# Antibody Fv variants against a carrier domain-containing protein

The target, a carrier domain-containing protein: MTAPLPDALDDLVLRHVAAALGIAPADVDPTGDLAGLGLGSVQVLALLGDLEDALGVDLDPEAVVDNPTPRALAEHLRSVVDVPGTAA

The starting Fv, with heavy (HC) and light (LC) chains each numbered sequentially: VH: QVQLVQSGAEVKKPGASVKVSCKASGYTFIDGALHWVRQAPGQGLEWMGRIVTVFGLAKYAPRLQDRVTMTRDTSTSTVYMELSSLRSEDTAVYYCARLAKRPKYDDYWGQGTTVTVSS VL: DVVMTQSPLSLPVTLGQPASISCKSSQSLVSSAGKTRLNWFQQRPGQSPRRLIYEASNRASGVPDRFSGSGSGTDFTLKISRVEAEDVGVYYCMQDLNGTATFGQGTRLEIK

The two are predicted to dock like this:
């Protein structure tokens, strides 16, 4: 099975998840549950803060609950960043 | 070390356009949005907009949105701000800035680009 | 749009005395994550702006503890407990909610 080429947002999320776990980005399973990968609640809040800074948005902590894998989180973030405000 | 280096001063006539560049170095370019802020002589700071560099997606101040365009080039780690239909009140120093929402990163400001609009 | 209104716009202060600057926003600055998106910046003569306070009350790195921020929702205050000569400059509040920003008009602090 060949995954599509990752886009810049997928890479951004994987790099920040990898940094939070202390591992290389290539070792992050993009479909693995973030809690199952070893991120505690403090690390999740730090991850969200890093993504807010990079993307210029405010993120609800429940975004991780609702999108618990790196891939799902990246797809959610793509929709948040692409929508001008919430009124689309 | 983080640096934001802007293009040089510009003198323009009313009705023209100006495009100011801001080259970033010392950090991962797609990890931070870049803002444009201007300051007319003797006046306060005015936020013009910001560009999310990972996508090249910008939001603009409503007062300027009809005249301002922000773009980026990831291959050169450079953002651009273009302001059209220039007027004398657009005479200002134009700054690019990396303004963090959290204290993980310090703020960094470009050196400023003076744009003078005169007849 | 969020409107930020500062008062006073001019603030002459005697060295060693306290100073207080008010900032009001036209709408709540609390994000969906419960963070207050209010910042204070200082611009000394001839210099780039410097962040003093983030999230209404947290001092940025390297900022002296004589600077403090307070407030919630729409009403915010920057205080300097004892003004020093190096504090001369213009102070701005800035909101950064929802991916945009707005500066207040600025408060010029001068030593009288």

All structures and outcomes here were computed rather than measured, with each effect judged by comparing the scores of predicted interfaces.

## 1. HC Lys101Arg

This replacement exchanged one positive side chain for another in CDR-H3. The starting design had no reliable position on the target, so the lysine's contacts were unknown. Predicted binding was unchanged. The mutant was also placed uncertainly, and the lysine stayed.

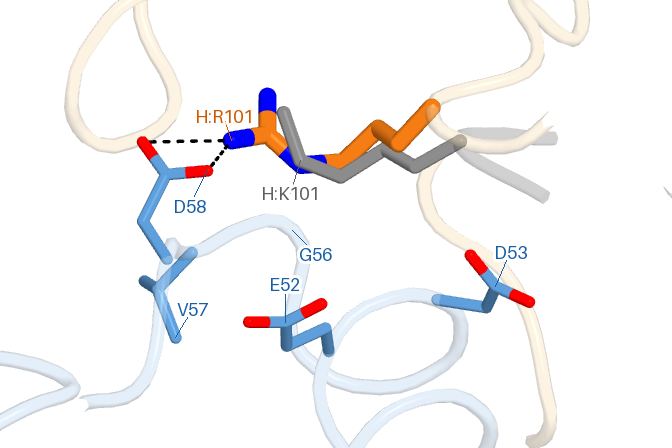
HC Lys101Arg, with the old side chain in gray, the new one in orange, and target residues including Asp53, Gly56 and Asp58 in blue. Here and below, any dashes link polar atoms that lie close in one sampled model; the discussion ignores those that don't recur across predictions.

## 2. HC Asp31Gln

In CDR-H1, an aspartate with no assignable partners became a longer, neutral glutamine. The calculation disfavored this mutant relative to the start. Neither design docked convincingly, so contacts could not explain the difference.

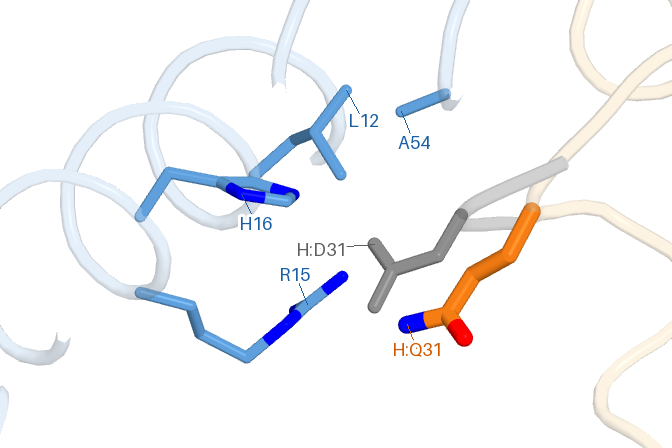
HC Asp31Gln beside target Leu12, Arg15, His16 and Ala54.

## 3. LC Arg37Trp/Leu97Phe

Aromatic rings replaced an arginine in CDR-L1 and a leucine in CDR-L3, whose contacts were likewise undefined. Computed binding went down. With the complex still unsettled, the effects of added bulk and lost charge could not be separated.

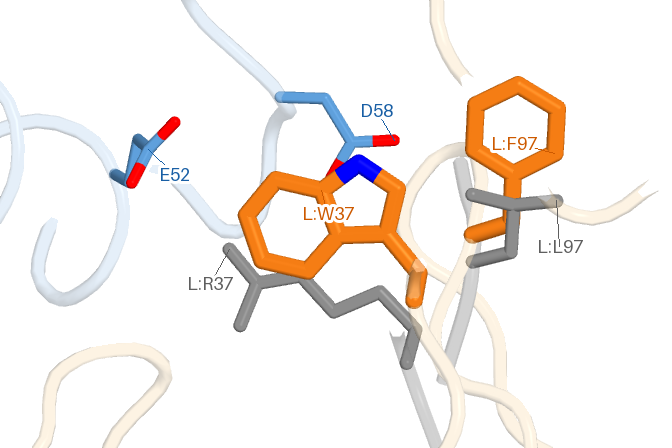
LC Arg37Trp/Leu97Phe with target Glu52 and Asp58.

## 4. HC Arg102Ser

A long, charged CDR-H3 residue, also without defined contacts, gave way to a small polar one. Predicted binding improved, and this became the best design so far.

The Fv now adopted a credible position, with HC Ser102 resting against target Gly49 and its backbone hydrogen bonding to target Asp53. Glycine allows a close approach, which probably suited serine better than bulky arginine.

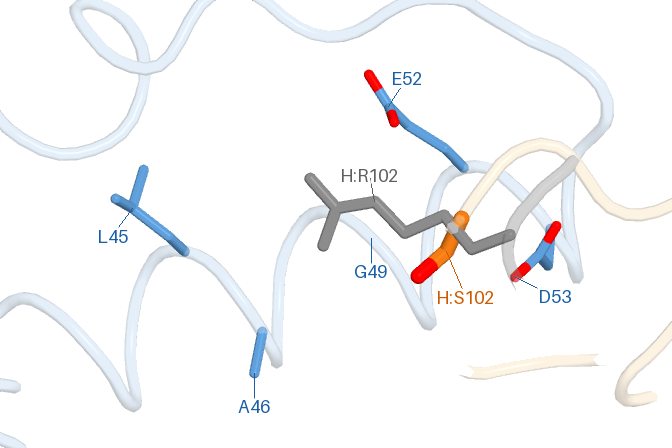
HC Arg102Ser near target Ala46, Gly49 and Asp53.

## 5. HC Leu99Lys/Ser102Arg

Two positive residues entered CDR-H3, replacing a leucine that grazed target Asp53 and the serine against target Gly49. The mutant was far inferior by the score and lost its defined placement. Restoring arginine plausibly undid the gain of mutant 4, while the lysine's share was unknown.

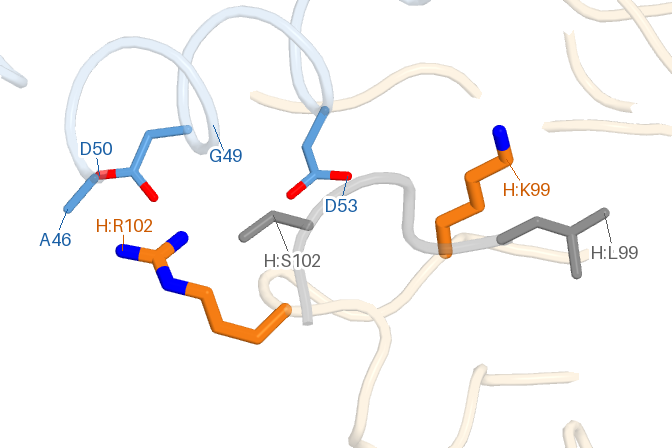
HC Leu99Lys/Ser102Arg laid onto the earlier design's pose, with target Gly49, Asp50 and Asp53.

## 6. HC Thr28Gln/Lys101Ile and LC Arg37Tyr

HC Thr28 only brushed target Arg15. HC Lys101 and LC Arg37 both formed salt bridges with target Asp58, and the lysine also touched target Gly56 and made a backbone hydrogen bond to target Asp53.

Replacing all three sharply reduced predicted binding and left no dependable complex. Removing both positive partners of target Asp58 was a likely cause, although no replacement was tested alone.

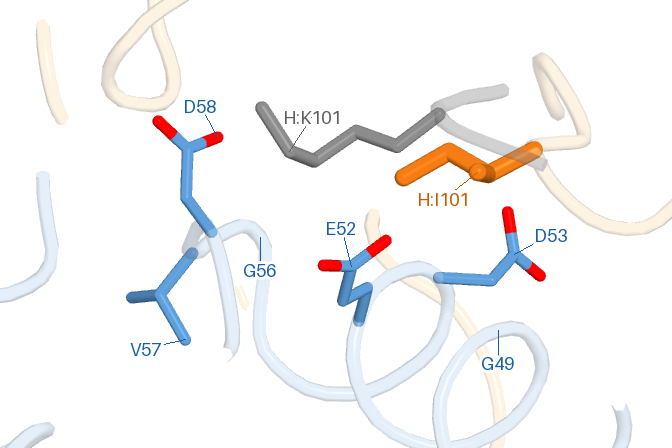
HC Lys101Ile with target Asp53, Gly56 and Asp58.

## 7. HC Asp31Ala/Ser102Thr

Alanine replaced an aspartate that formed a salt bridge with target Arg15 and a hydrogen bond with target His16. Threonine added a methyl group to the serine beside target Gly49. Computed binding fell steeply, and the docking became uncertain. The lost charge pair, crowding by the methyl group, or both could have been responsible.

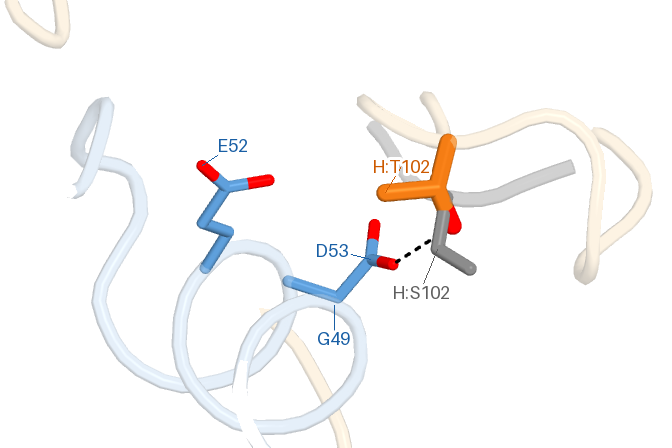
HC Ser102Thr beside target Gly49, Glu52 and Asp53.

## 8. HC Gly32Phe/Leu57Val

HC Gly32 in CDR-H1 made only glancing contact with target Asp53 and Ala54, while HC Leu57 in CDR-H2 lay against target Val81 and Pro84. The calculation strongly favored the double replacement, making it the best design so far.

HC Phe32 packed against target Asp53, and HC Val57 met target Asp82 and Pro84. The ring may have filled empty space, and losing glycine may have steadied the loop, but neither replacement could be credited alone.

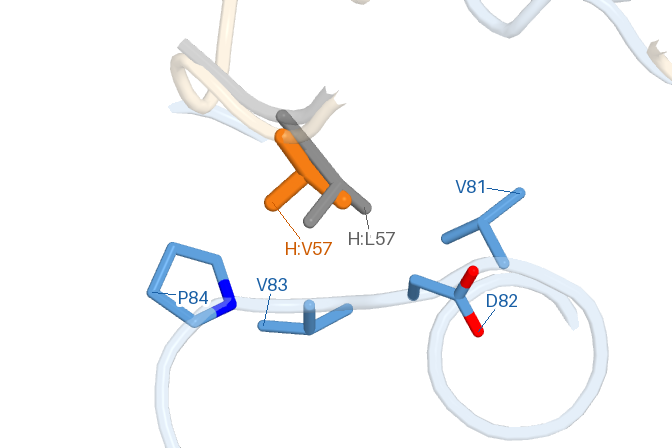
HC Leu57Val with target Val81, Asp82, Val83 and Pro84.

## 9. HC Val52Ile/Phe55Arg

These CDR-H2 positions faced hydrophobic residues: the valine touched target Leu55, and the phenylalanine covered target Leu9, Val81 and Val83. Predicted binding was essentially unchanged, and the pair was not kept.

HC Ile52 additionally reached target Val81. HC Arg55 still touched target Leu9 and Val81 and formed salt bridges with target Asp7 and Asp82, but sat near positive target Arg78. Other contacts appeared at target Leu12 and Asp60, while HC Asp31 lost its bond to target His16. Gains and costs apparently cancelled.

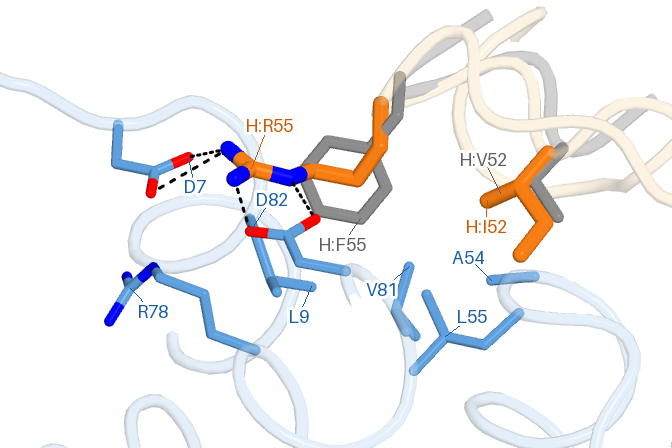
HC Val52Ile/Phe55Arg among target Asp7, Leu9, Leu55, Arg78 and Asp82.

## 10. HC Val57Ala

The valine against target Asp82 and Pro84 was trimmed to alanine. Computed binding held level, and valine was retained. Alanine still reached target Pro84, suggesting that the contact with target Asp82 contributed little.

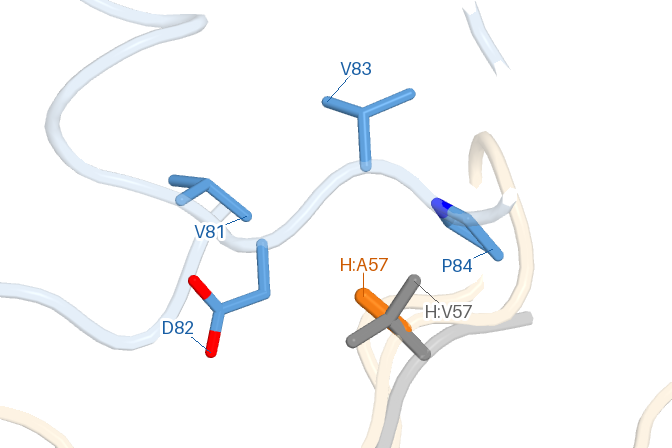
HC Val57Ala near target Asp82 and Pro84.

## 11. HC Phe32Arg/Ala33Asp/Lys104Glu

HC Phe32 leaned on target Asp53, HC Ala33 shared a backbone hydrogen bond with that residue, and HC Lys104 formed a salt bridge with target Asp50. The three replacements were predicted to weaken binding greatly.

HC Arg32 and Asp33 preserved their predecessors' contacts, but HC Glu104 put a negative charge beside target Asp50. Packing by HC Tyr105 and LC Arg37 was also lost, although the latter gained a salt bridge to target Glu52. Repulsion from this acidic surface was a plausible reason for the combined loss.

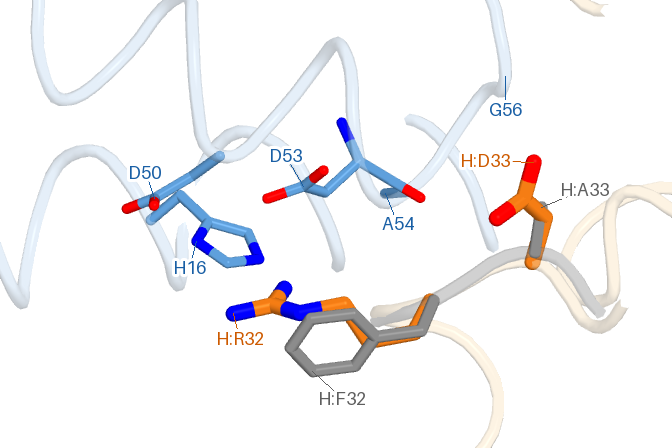
HC Phe32Arg/Ala33Asp with target Asp50, Asp53 and Gly56.

## 12. HC Ser102Phe

Phenylalanine replaced the serine that touched target Gly49 and bonded through its backbone to target Asp53. Predicted binding was reduced.

Both contacts survived, the ring reached target Ala46, and LC Arg37 paired with target Glu52. However, HC Lys104 lost its salt bridge to target Asp50, and HC Lys101 and Tyr105 lost packing contacts. Accommodating the ring seemed to disturb the rest of CDR-H3.

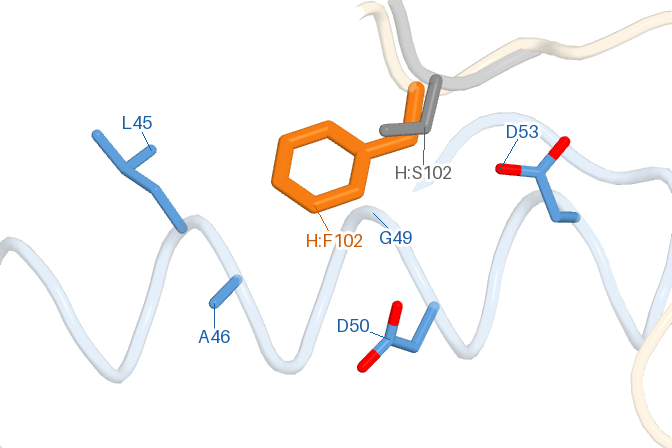
HC Ser102Phe beside target Ala46, Gly49, Asp50 and Asp53.

## 13. HC Phe32Tyr and LC Leu97Arg

The HC ring against target Asp53 gained a hydroxyl, and the LC leucine skimming target Asp58 became arginine. By the score, this mutant was inferior to the best design so far. Tyrosine kept the packing, and arginine stayed at the fringe of target Asp58 without forming a salt bridge. The contacts did not explain the decline.

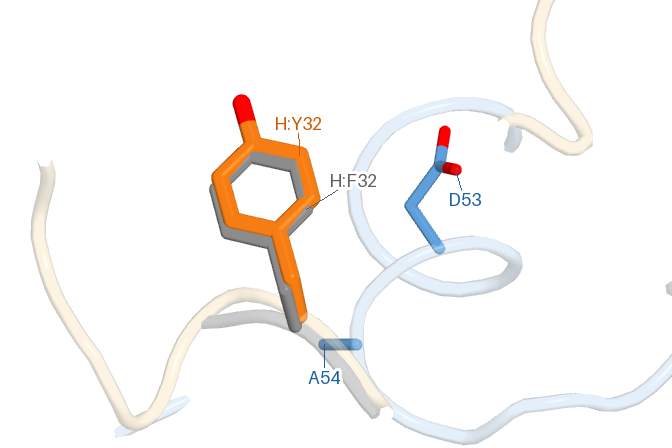
HC Phe32Tyr with target Asp53 and Ala54.

## 14. HC Ile30Arg/Phe55Ser/Ala100Leu

HC Ile30 lightly touched target Leu12, Arg15 and Ala54, and HC Ala100 just reached target Asp53. HC Phe55 covered target Leu9, Val81 and Val83. With all three replaced, computed binding went down.

HC Arg30 paired with target Asp11 but approached positive target Arg15, and HC Ser55 gave up most of the hydrophobic contact. HC Leu100 packed against target Asp53 and LC Arg37 bridged to target Glu52, while HC Ser102 and Tyr105 lost contacts. The uncovered patch and disturbed CDR-H3 may have outweighed the additions.

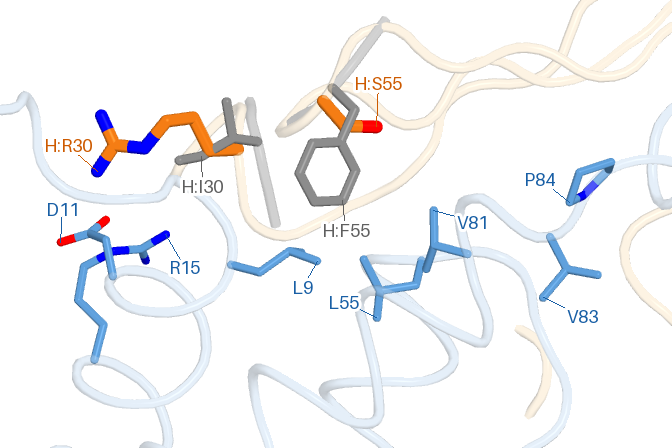
HC Ile30Arg/Phe55Ser among target Leu9, Asp11, Arg15 and Val81.

## 15. HC Phe32Tyr

Here tyrosine replaced the phenylalanine against target Asp53 with no accompanying change. The calculation disfavored it, so the hydroxyl alone carried a predicted cost. The contacts were the same and offered no explanation, though partly burying a hydroxyl without a partner could be unfavorable.

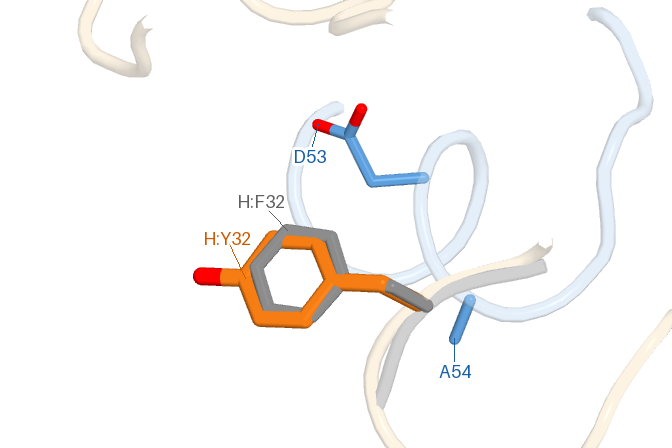
HC Phe32Tyr beside target Asp53 and Ala54.

## 16. HC Ile30Asp

An acid replaced the isoleucine at the edge of target Leu12, Arg15 and Ala54. The mutant was comparable by the score and was not carried forward. Aspartate made the same faint contacts, with no salt bridge to target Arg15, and HC Tyr105 slipped off target Asp53. This side chain appeared to be peripheral.

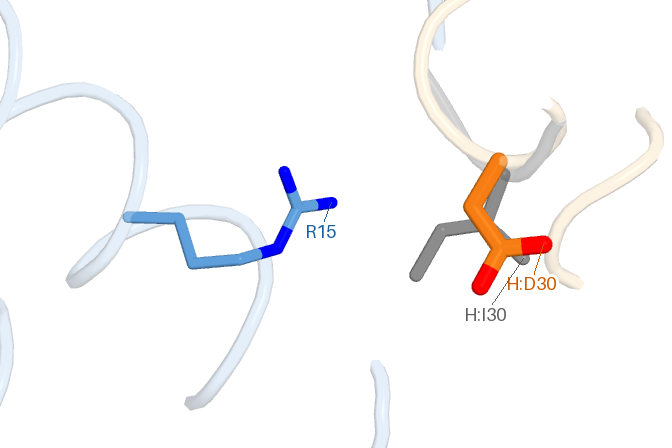
HC Ile30Asp near target Arg15.

## 17. HC Leu99Val

The CDR-H3 leucine that grazed target Asp53 was shortened to valine. Predicted binding stayed about the same, and leucine remained. Valine had no persistent target contact, and HC Lys101 and Ser102 lost packing against target Glu52, Gly56 and Gly49. Their polar bonds survived, which may have mattered more.

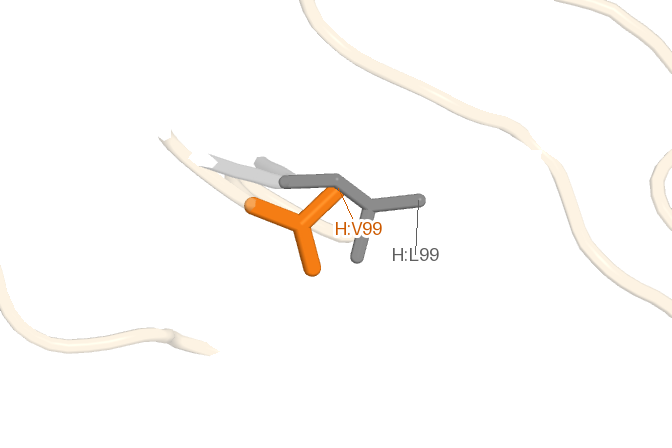
HC Leu99Val, with no target residue close enough to be drawn.

## 18. HC Ala33Val/Phe55Val/Asp107Asn

HC Ala33 bonded backbone to backbone with target Asp53, HC Phe55 lay on target Leu9, Val81 and Val83, and HC Asp107 had no lasting target contact. The combination was predicted to strengthen binding and was kept.

HC Val33 preserved the hydrogen bond and added packing against target Leu55 and Gly56. HC Val55 still covered target Leu9 and Val83, while HC Asn107 stayed out of steady contact. LC Arg37 gained a salt bridge to target Glu52, and HC Lys101 and Ser102 shed some packing. The new hydrophobic contact or the removal of negative charge could have helped, but neither was isolated.

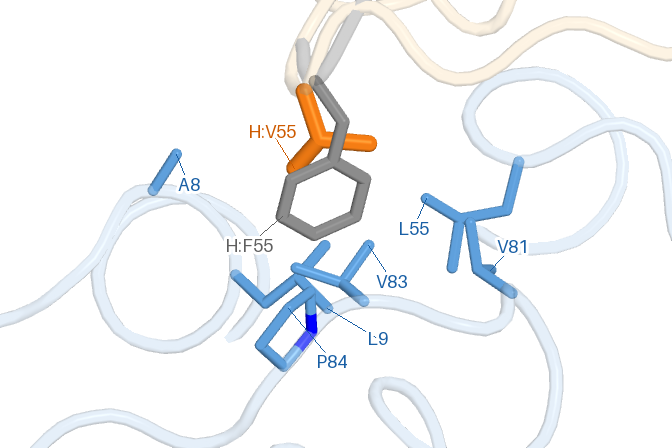
HC Phe55Val with target Leu9, Val81 and Val83.

## What this target wants from a binder

Mutant 18 was the best design overall, far superior to the start by the score. It carried HC Gly32Phe/Ala33Val/Phe55Val/Leu57Val/Arg102Ser/Asp107Asn with an unchanged LC, and its interface was confidently predicted.

Its sequence: VH: QVQLVQSGAEVKKPGASVKVSCKASGYTFIDFVLHWVRQAPGQGLEWMGRIVTVVGVAKYAPRLQDRVTMTRDTSTSTVYMELSSLRSEDTAVYYCARLAKSPKYDNYWGQGTTVTVSS VL: DVVMTQSPLSLPVTLGQPASISCKSSQSLVSSAGKTRLNWFQQRPGQSPRRLIYEASNRASGVPDRFSGSGSGTDFTLKISRVEAEDVGVYYCMQDLNGTATFGQGTRLEIK

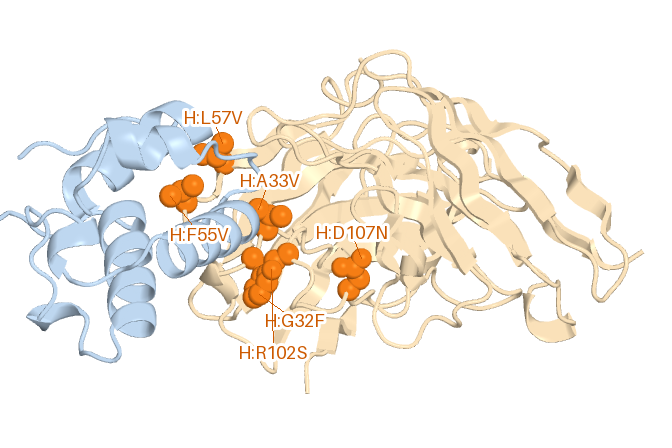
The whole final complex, with the target in pale blue, the binder in pale orange, and side chains that differ from the start as orange spheres.

The predictions favored positive side chains facing the target's acidic stretch. HC Lys104 paired with target Asp50, HC Lys101 with target Asp58, and LC Arg37 with target Glu52 and Asp58. Opposite target Arg15 and His16, they favored an acid, HC Asp31. Hydrogen bonds supported these pairs, including those from HC Tyr105 to target Asp50 and from the backbones of HC Val33, Lys101 and Ser102 to target Asp53.

For shape, the calculation preferred a small serine at HC 102 and phenylalanine over tyrosine at HC 32. The highest-ranked design used HC Val33, Val52 and Val55 to cover the hydrophobic patch of target Leu9, Leu55, Val81 and Val83. HC positions 30, 57 and 99 each tolerated the one replacement tested there alone.

The predictions argued against bulky residues at HC 102 and against combinations that removed or reversed established charge pairs. Extra salt bridges did not improve computed binding when they came with nearby like charges or lost contacts elsewhere.